Fitting a nanobody to a TusA family sulfurtransferase

This site posed a problem of mixed chemistry. Its largely helical surface set leucines, isoleucines and a valine among lysines, arginines, a glutamate and a histidine. How could a binder cover the greasy side chains without stranding the charged ones away from water? The target was a sulfurtransferase TusA family protein from Thermoprotei, and the binder was a nanobody of 123 residues.

Target sequence: MSSEKKRFTIDLEKEAVTCGGVVAAILTNLKRVKPGEELYVKAGEDQIKELNEILDLLNRHEIIKIITKYSDREYILMRLK

Starting nanobody: QVQLVESGGGLVQAGGSLRLSCTASGRTSSIKLIAWFRQAPGKERDRVSAIILMGGFTWYHDSVKGRFTISRDNAKNTVYLQMNSLKPEDTAVYYCAADTGEGPPTVDGYNYWGQGTQVTVSS

Here is the predicted structure of the unmutated complex.
Amino acid sequence: MSSEKKRFTIDLEKEAVTCGGVVAAILTNLKRVKPGEELYVKAGEDQIKELNEILDLLNRHEIIKIITKYSDREYILMRLK
Amino acid sequence: QVQLVESGGGLVQAGGSLRLSCTASGRTSSIKLIAWFRQAPGKERDRVSAIILMGGFTWYHDSVKGRFTISRDNAKNTVYLQMNSLKPEDTAVYYCAADTGEGPPTVDGYNYWGQGTQVTVSS
Repeated sequence: MSSEKKRFTIDLEKEAVTCGGVVAAILTNLKRVKPGEELYVKAGEDQIKELNEILDLLNRHEIIKIITKYSDREYILMRLK
Repeated sequence: QVQLVESGGGLVQAGGSLRLSCTASGRTSSIKLIAWFRQAPGKERDRVSAIILMGGFTWYHDSVKGRFTISRDNAKNTVYLQMNSLKPEDTAVYYCAADTGEGPPTVDGYNYWGQGTQVTVSS
């Protein structure tokens, strides 16, 4: 079983292939996350740069907040707007 | 390096509709996010809506959600703000702004700003 609580999960190594890239995977999932809800994101090593770029954009515009950083590839985010 | 030009403003009756256009020129491939702002007389400038150009994620201020729609025409380098069910409170100068991530120092987080277009909603 995945997470017990309502928390959206992205495995970017799998979903970036399906969604057409790291940014597309994150934004597609974020569209279904309501303000106040959380998104767990895990990335591969070769996805770190692209992940950092989209998280920076989303954070600068207060669309998300980084709640927990487990590593440079693994985060819990909260949708703010 | 980037220029933004707004158009489509005007006078409209309450309950009516307008579509604003923000046409970008110059190094348009550098643009990451376009936002619409508005500023009414005597008030601070507020962000109304935004779109992340890669992937099309959109955001709306609560006061316009359900009434305004932001969209993009990739072929025309143009972002639109469709404004429906307009109210006198929507009266303002509307600006578009671009975040390019790099470039001149930002104002309110955006590197480039248009000159604005007036929207007036009469009761």

Every structure and binding outcome here came from computational prediction, and none was measured. Residues are numbered sequentially along each chain, without an antibody numbering scheme.

In the starting model, the nanobody's CDR1 loop met the target's Leu57 and His61. CDR2 spread from the target's Val23 across Leu27 and Lys31 to Lys81, while CDR3 faced Arg60 and His61. A script chose the swaps, and each step was compared with the best design so far, which we will call the working design.

Step 1. The F57W variant, modelled with the target, was seemingly no different as a binder. The nanobody's Phe57, in CDR2, had rested against the target's Leu27, Leu30, Ile63, Lys31 and Arg79. Tryptophan kept these contacts except the one with Arg79, suggesting that either aromatic ring could cover the patch. The starting sequence remained the working design.

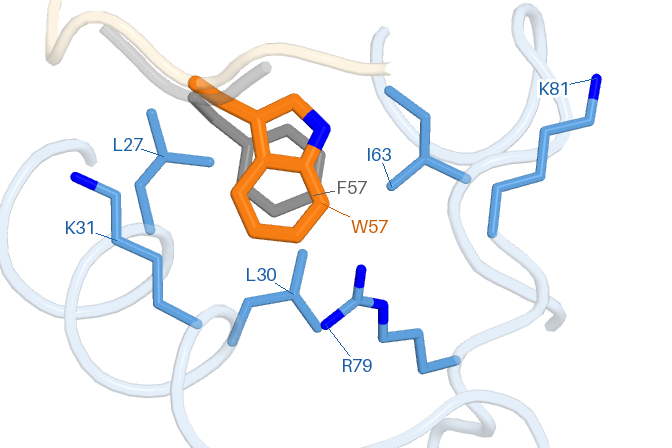
F57W beside the target's Leu27, Leu30, Lys31 and Ile63, with the old side chain in gray, the new one in orange and target residues in blue. Here and below, any dashes link polar atoms that lie close in one sampled model; only those that persist from model to model count as bonds in the text.

Step 2. Put simply, G56D was predicted to make the nanobody stick more tightly. Gly56 in CDR2 had no lasting contact with the target, whereas Asp56 made a backbone hydrogen bond to the target's Lys31. The swap also put a negative charge near that lysine and may have steadied the loop, since aspartate is less flexible than glycine. It was carried forward.

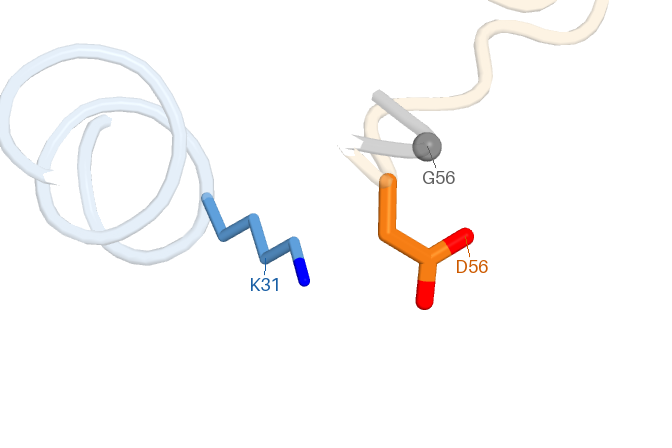
G56D with the target's Lys31.

Step 3. Next came L33Y with I52T, and the verdict was a large predicted loss. The nanobody's Leu33, in CDR1, had leaned on the target's His61, and its Ile52, in CDR2, on Leu27. The variant could not be placed reliably, so there were no new contacts to read. Tyrosine may have been too bulky, or threonine too small and polar for a leucine neighbour. We kept neither.

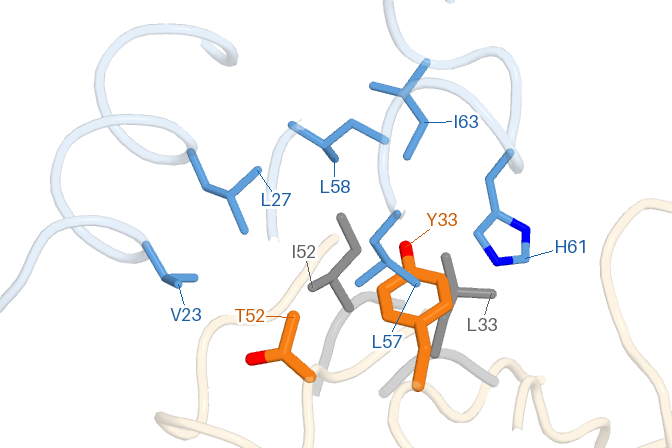
L33Y and I52T near the target's Leu27, Leu57 and His61.

Step 4. The variant carrying D99E and Y110D was, by prediction, a far weaker binder. In CDR3, Asp99 had formed a salt bridge with the target's Arg60, and both Asp99 and Tyr110 had hydrogen-bonded to His61 and pressed against it. No dependable binding arrangement emerged for the variant. Lengthening one acid and replacing a ring with another acid could have spoiled the fit or crowded negative charges together. The pair was discarded.

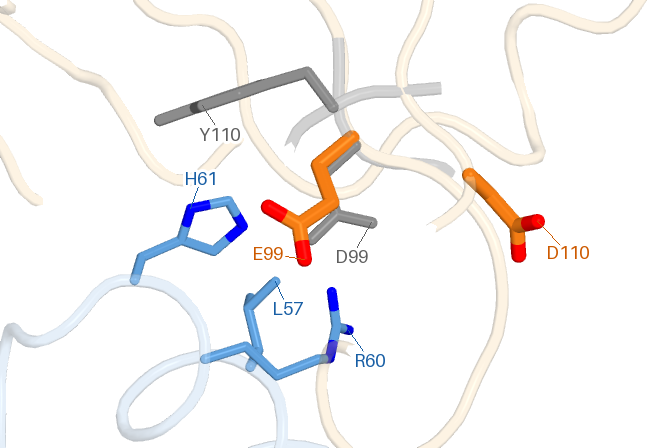
D99E and Y110D, laid onto the earlier design's pose, with the target's Leu57, Arg60 and His61.

Step 5. Together, G55V and F57M were expected to loosen the nanobody's hold greatly. Its Gly55 had only grazed the target's Leu27, while Phe57 had covered the patch around Leu27, Leu30 and Ile63. The variant's position on the target was uncertain. Valine may have strained a turn that suited glycine, and methionine lacked the broad face of a ring, but we could not separate the effects. The working design stood.

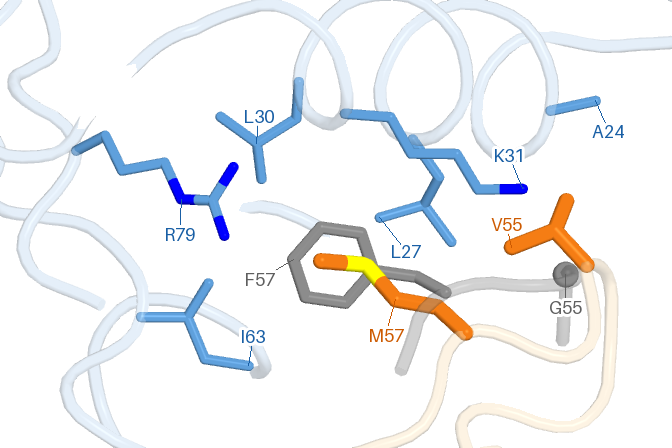
G55V and F57M with the target's Leu27, Leu30, Lys31 and Ile63.

Step 6. F57W returned alongside Y110F, and the computed verdict was a gain. The nanobody's Trp57 reached all of phenylalanine's former partners, this time including the target's Arg79. Phe110 gave up tyrosine's hydrogen bond to the target's His61 but stayed against it, so the hydroxyl appeared dispensable. The framework residue Arg47 switched its hydrogen bond from the backbone of His61 to the histidine side chain, and the nanobody's Lys32 no longer sat near the like charge of the target's Arg60. F57W had been neutral before Asp56 arrived, but Y110F was never tried alone, so the credit belonged to the pair. Both were kept.

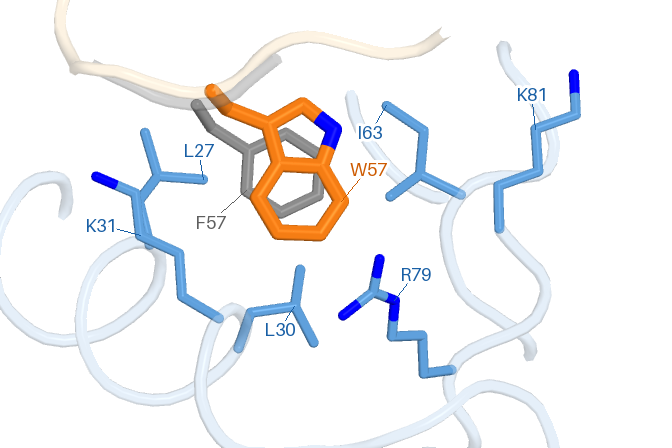
F57W with the target's Leu27, Leu30, Lys31, Ile63 and Arg79.

Step 7. Modelled with the target, the W57R variant seemed a much weaker binder. The nanobody's tryptophan had covered hydrophobic residues bordered by the target's Lys31 and Arg79, and with arginine the model found no convincing placement. This swap came alone, so the loss belonged to position 57. A positive charge was probably ill suited both to the greasy patch and to its positive rim. Tryptophan stayed.

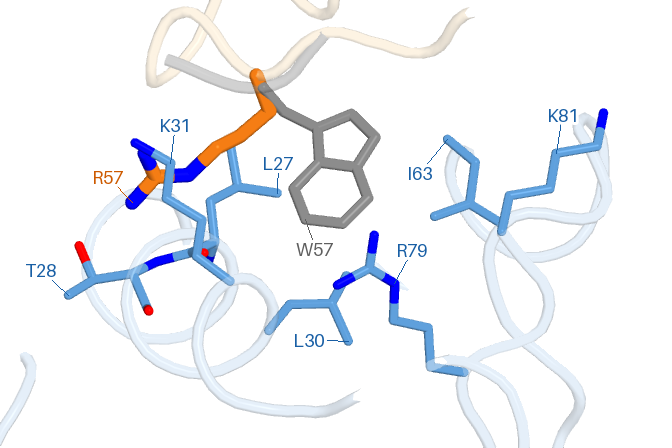
W57R, laid onto the earlier design's pose, with the target's Leu27, Leu30, Lys31 and Arg79.

Step 8. In short, W57Q with W59Y was predicted to make the nanobody stick far less tightly. Its Gln57 merely brushed the target's Leu27 and Lys31, and its Asp56 lost the backbone hydrogen bond and salt bridge it had been making with Lys31. Further along CDR2, Tyr59 kept tryptophan's contact with the target's Lys81 and added Ile63, while the nanobody's Asp99 picked up Leu57. Those additions evidently did not compensate. The uncovered hydrophobic patch was a plausible cause, though neither swap was isolated, and both were dropped.

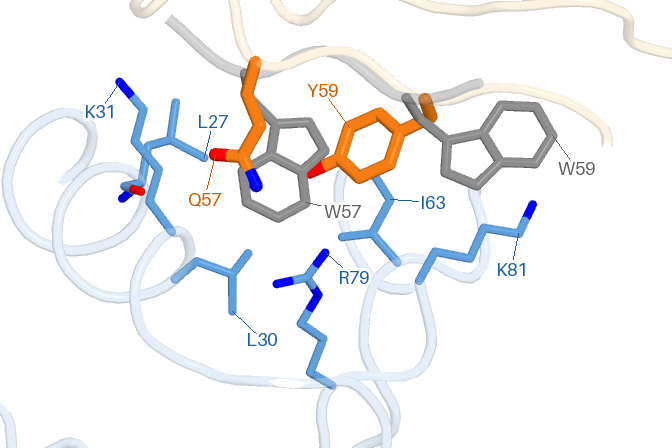
W57Q and W59Y with the target's Leu27, Lys31, Ile63 and Lys81.

Step 9. For I52F with W57N, the prediction was a heavy loss. The nanobody's Ile52 and Trp57 had both touched the target's Leu27, and the variant had no trustworthy docked structure. Asparagine presumably offered too little nonpolar surface, and phenylalanine may not have fitted where isoleucine had. Neither was adopted.

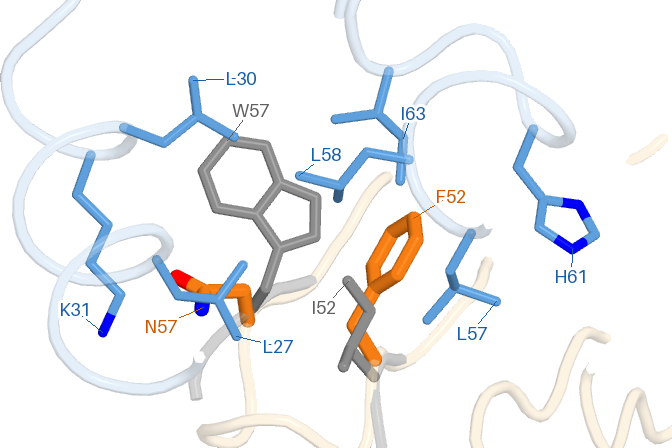
I52F and W57N, laid onto the earlier design's pose, with the target's Leu27, Leu30 and Leu57.

Step 10. The variant with L33R and W59F was computed to be a far poorer binder. The nanobody's Leu33 had lain against the target's Leu57 and His61, and its Trp59 against Lys81. With the swaps, the complex was too uncertain to interpret. Arginine may have brought an unwelcome charge near the target's Arg60, or the smaller ring may have covered Lys81 less well. The working design was unchanged.

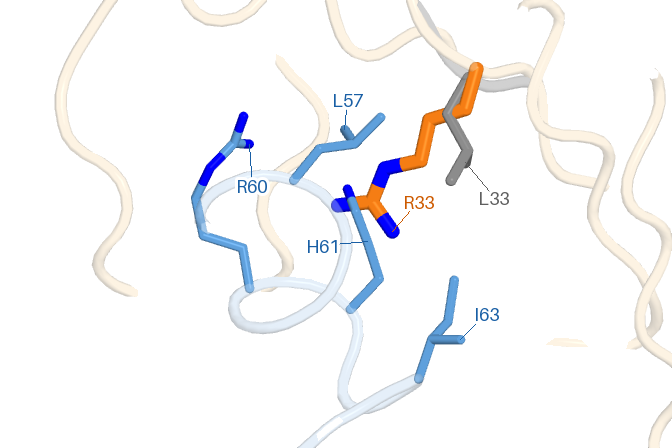
L33R, laid onto the earlier design's pose, with the target's Leu57, Arg60 and His61.

Step 11. K32F and L33H were expected to make the nanobody cling far more weakly. The original CDR1 residues had both touched the target's Leu57, with Leu33 also reaching His61. The model could not settle on how the variant bound, leaving the cause open. Perhaps adjacent rings fitted this helix less well than a flexible lysine and a leucine. We set both aside.

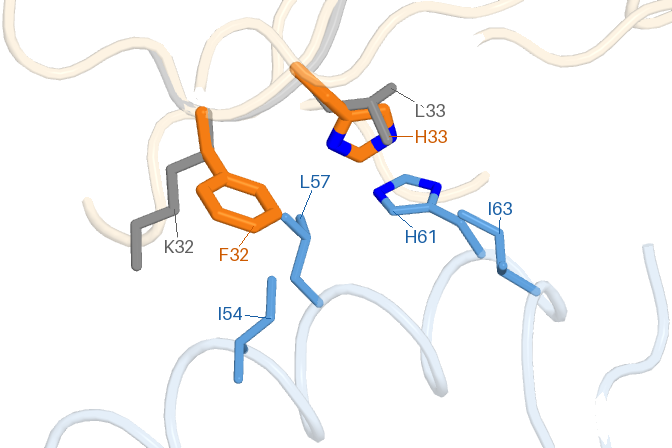
K32F and L33H, laid onto the earlier design's pose, with the target's Leu57 and His61.

Step 12. W57M came on its own, and the computed verdict was a loss, plain but less severe than with arginine. Of tryptophan's partners on the target, methionine retained only Leu30. The nanobody's Asp56 also lost its hydrogen bond and salt bridge to the target's Lys31. Hydrophobicity alone therefore seemed insufficient: a broad ring apparently covered the patch and helped position its neighbour. Trp57 was retained.

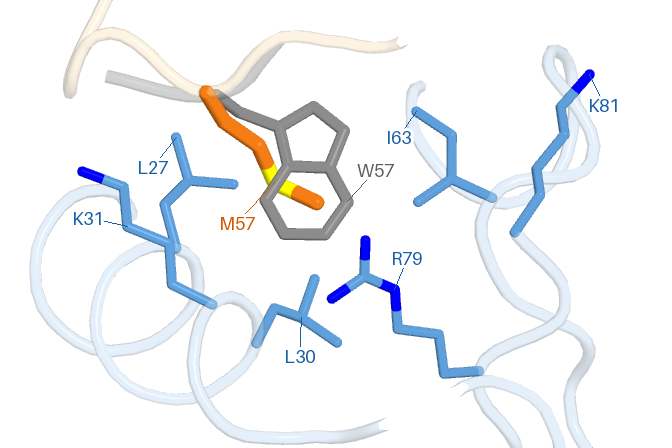
W57M with the target's Leu27, Leu30, Lys31 and Ile63.

Step 13. The model presented the D56G and W57N variant as a much weaker binder. Returning to glycine removed the nanobody's Asp56 contacts with the target's Lys31, including the salt bridge. Asn57 hydrogen-bonded to the backbone of the target's Leu27 and touched Leu27 and Lys31, but abandoned Leu30, Ile63 and Arg79. The nanobody's Met54 gained Leu27, and its Gly55 made a backbone hydrogen bond to Lys31. These new contacts seemed a poor exchange for the ring and the charge, and the swaps went no further.

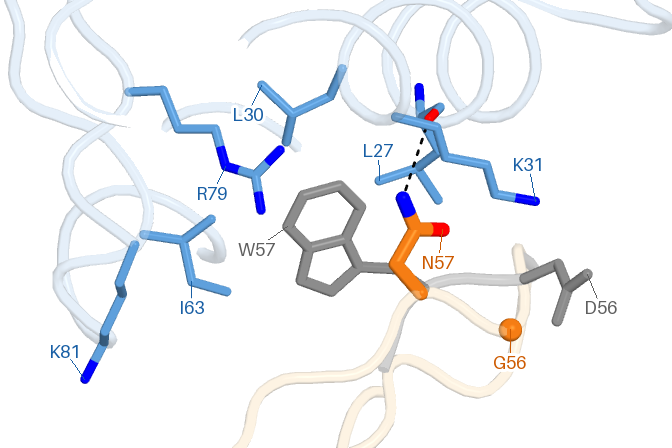
D56G and W57N with the target's Leu27, Leu30, Lys31 and Ile63.

Step 14. Simply put, M54Y with G109P was predicted to tighten the nanobody's grip. In CDR2, Met54 had hardly reached the target's Val23, whereas Tyr54 settled against the target's Val23, Ile54 and Leu57. In CDR3, Gly109 had only skimmed the target's His61, whereas Pro109 rested on both Arg60 and His61 and may have stiffened the loop. The nanobody's Leu33 lost Leu57 and its Ile52 lost Leu27, yet filling the sparse spots apparently mattered more. We could not divide the credit, and both swaps joined the working design.

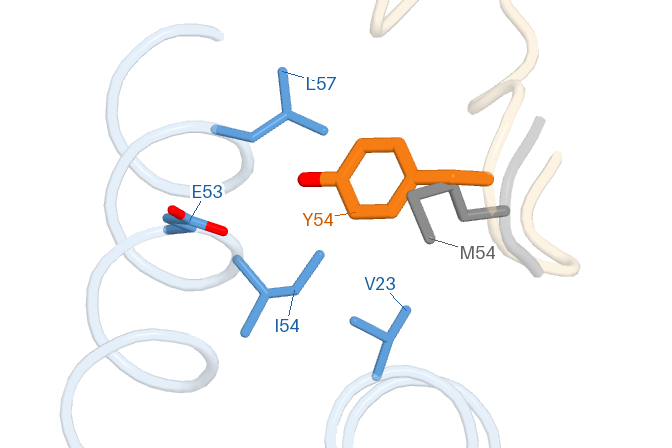
M54Y with the target's Val23, Glu53, Ile54 and Leu57.

Step 15. L33V with D56Q drew the verdict of a large predicted loss. The nanobody's Val33 kept leucine's contact with the target's His61 and added Leu57, and its Pro109 gained a backbone hydrogen bond to Arg60. But neutral Gln56 scarcely met the target's Lys31, losing aspartate's salt bridge and backbone hydrogen bond. The nanobody's Arg47 also lost its bond to His61, and its Tyr54 left the target's Ile54. The result fitted a preference for an acid at position 56 without isolating it. Neither swap was kept.

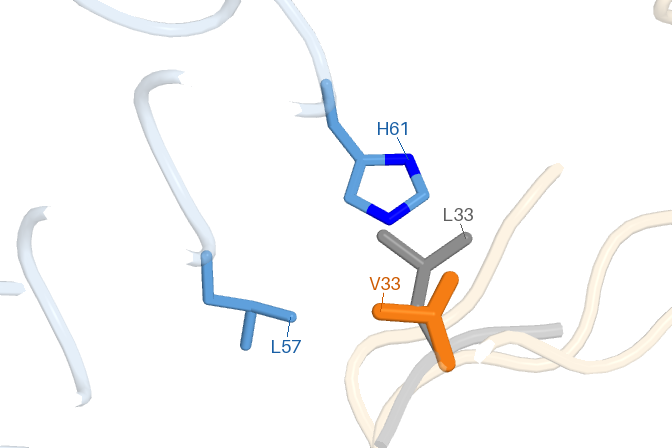
L33V with the target's Leu57 and His61.

Step 16. In the modelled complex, the K32Y and P109L variant looked a far weaker binder. The nanobody's Tyr32 made only glancing contact with the target's Leu57, where lysine had rested, while Leu109 kept proline's partners, Arg60 and His61. The nanobody's Leu33 regained Leu57 and its Ile52 regained Leu27. However, its Tyr54 lost the target's Ile54 and Leu57, and its Asp56 lost the backbone hydrogen bond to Lys31. Changes in the other loops seemed to have shifted CDR2, though the contacts did not reveal how. Both swaps were rejected.

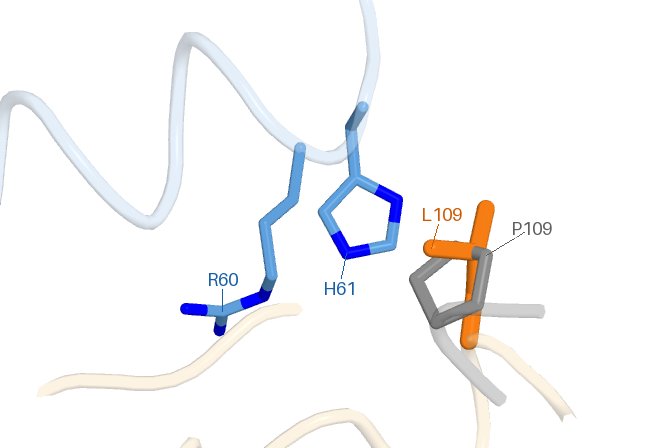
P109L with the target's Arg60 and His61.

The best design overall was the one from step 14, carrying M54Y, G56D, F57W, G109P and Y110F. It was predicted to bind far better than the starting nanobody, and its interface was modelled with confidence.

Final nanobody: QVQLVESGGGLVQAGGSLRLSCTASGRTSSIKLIAWFRQAPGKERDRVSAIILYGDWTWYHDSVKGRFTISRDNAKNTVYLQMNSLKPEDTAVYYCAADTGEGPPTVDPFNYWGQGTQVTVSS

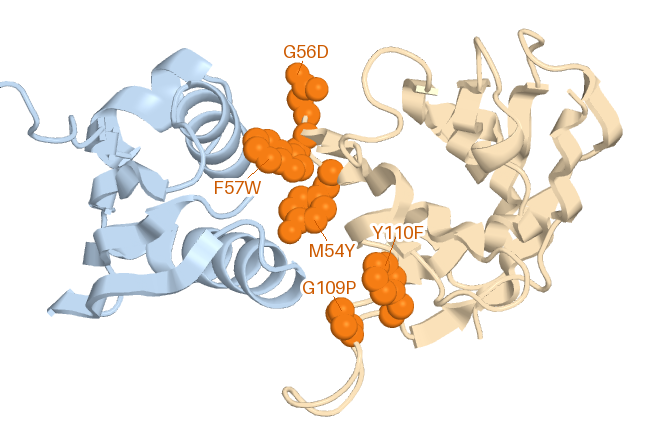
The whole final complex, with the target in pale blue, the nanobody in pale orange and the side chains that differ from the start as orange spheres.

So what did this target want from a binder? The predictions most clearly favored a broad aromatic ring at nanobody position 57, covering the target's Leu27, Leu30 and Ile63, and an aspartate at 56 beside the target's Lys31. With the caveat that they arrived in pairs, they also favored tyrosine at 54 against the target's Val23, Ile54 and Leu57, proline at 109 against Arg60 and His61, and phenylalanine at 110 against His61.

The favored design retained the nanobody's Asp99 as an acidic partner for Arg60, its Arg47 as a hydrogen-bond partner for His61 and its Trp59 against Lys81. Aliphatic Leu33 and Ile52 and the long chain of Lys32 completed the cover over the target's His61 and Leu57. Every variant that altered positions 32, 33, 52, 59 or 99 fared far worse, but each carried another swap, so the individual requirements remained uncertain.

The predictions argued against a positive charge or a flexible chain at position 57 and, less directly, against small polar side chains there or removing the acid at 56. They favored keeping the hydrophobic patches covered and the target's nearby positive charges paired, since new contacts elsewhere did not make up for giving those away.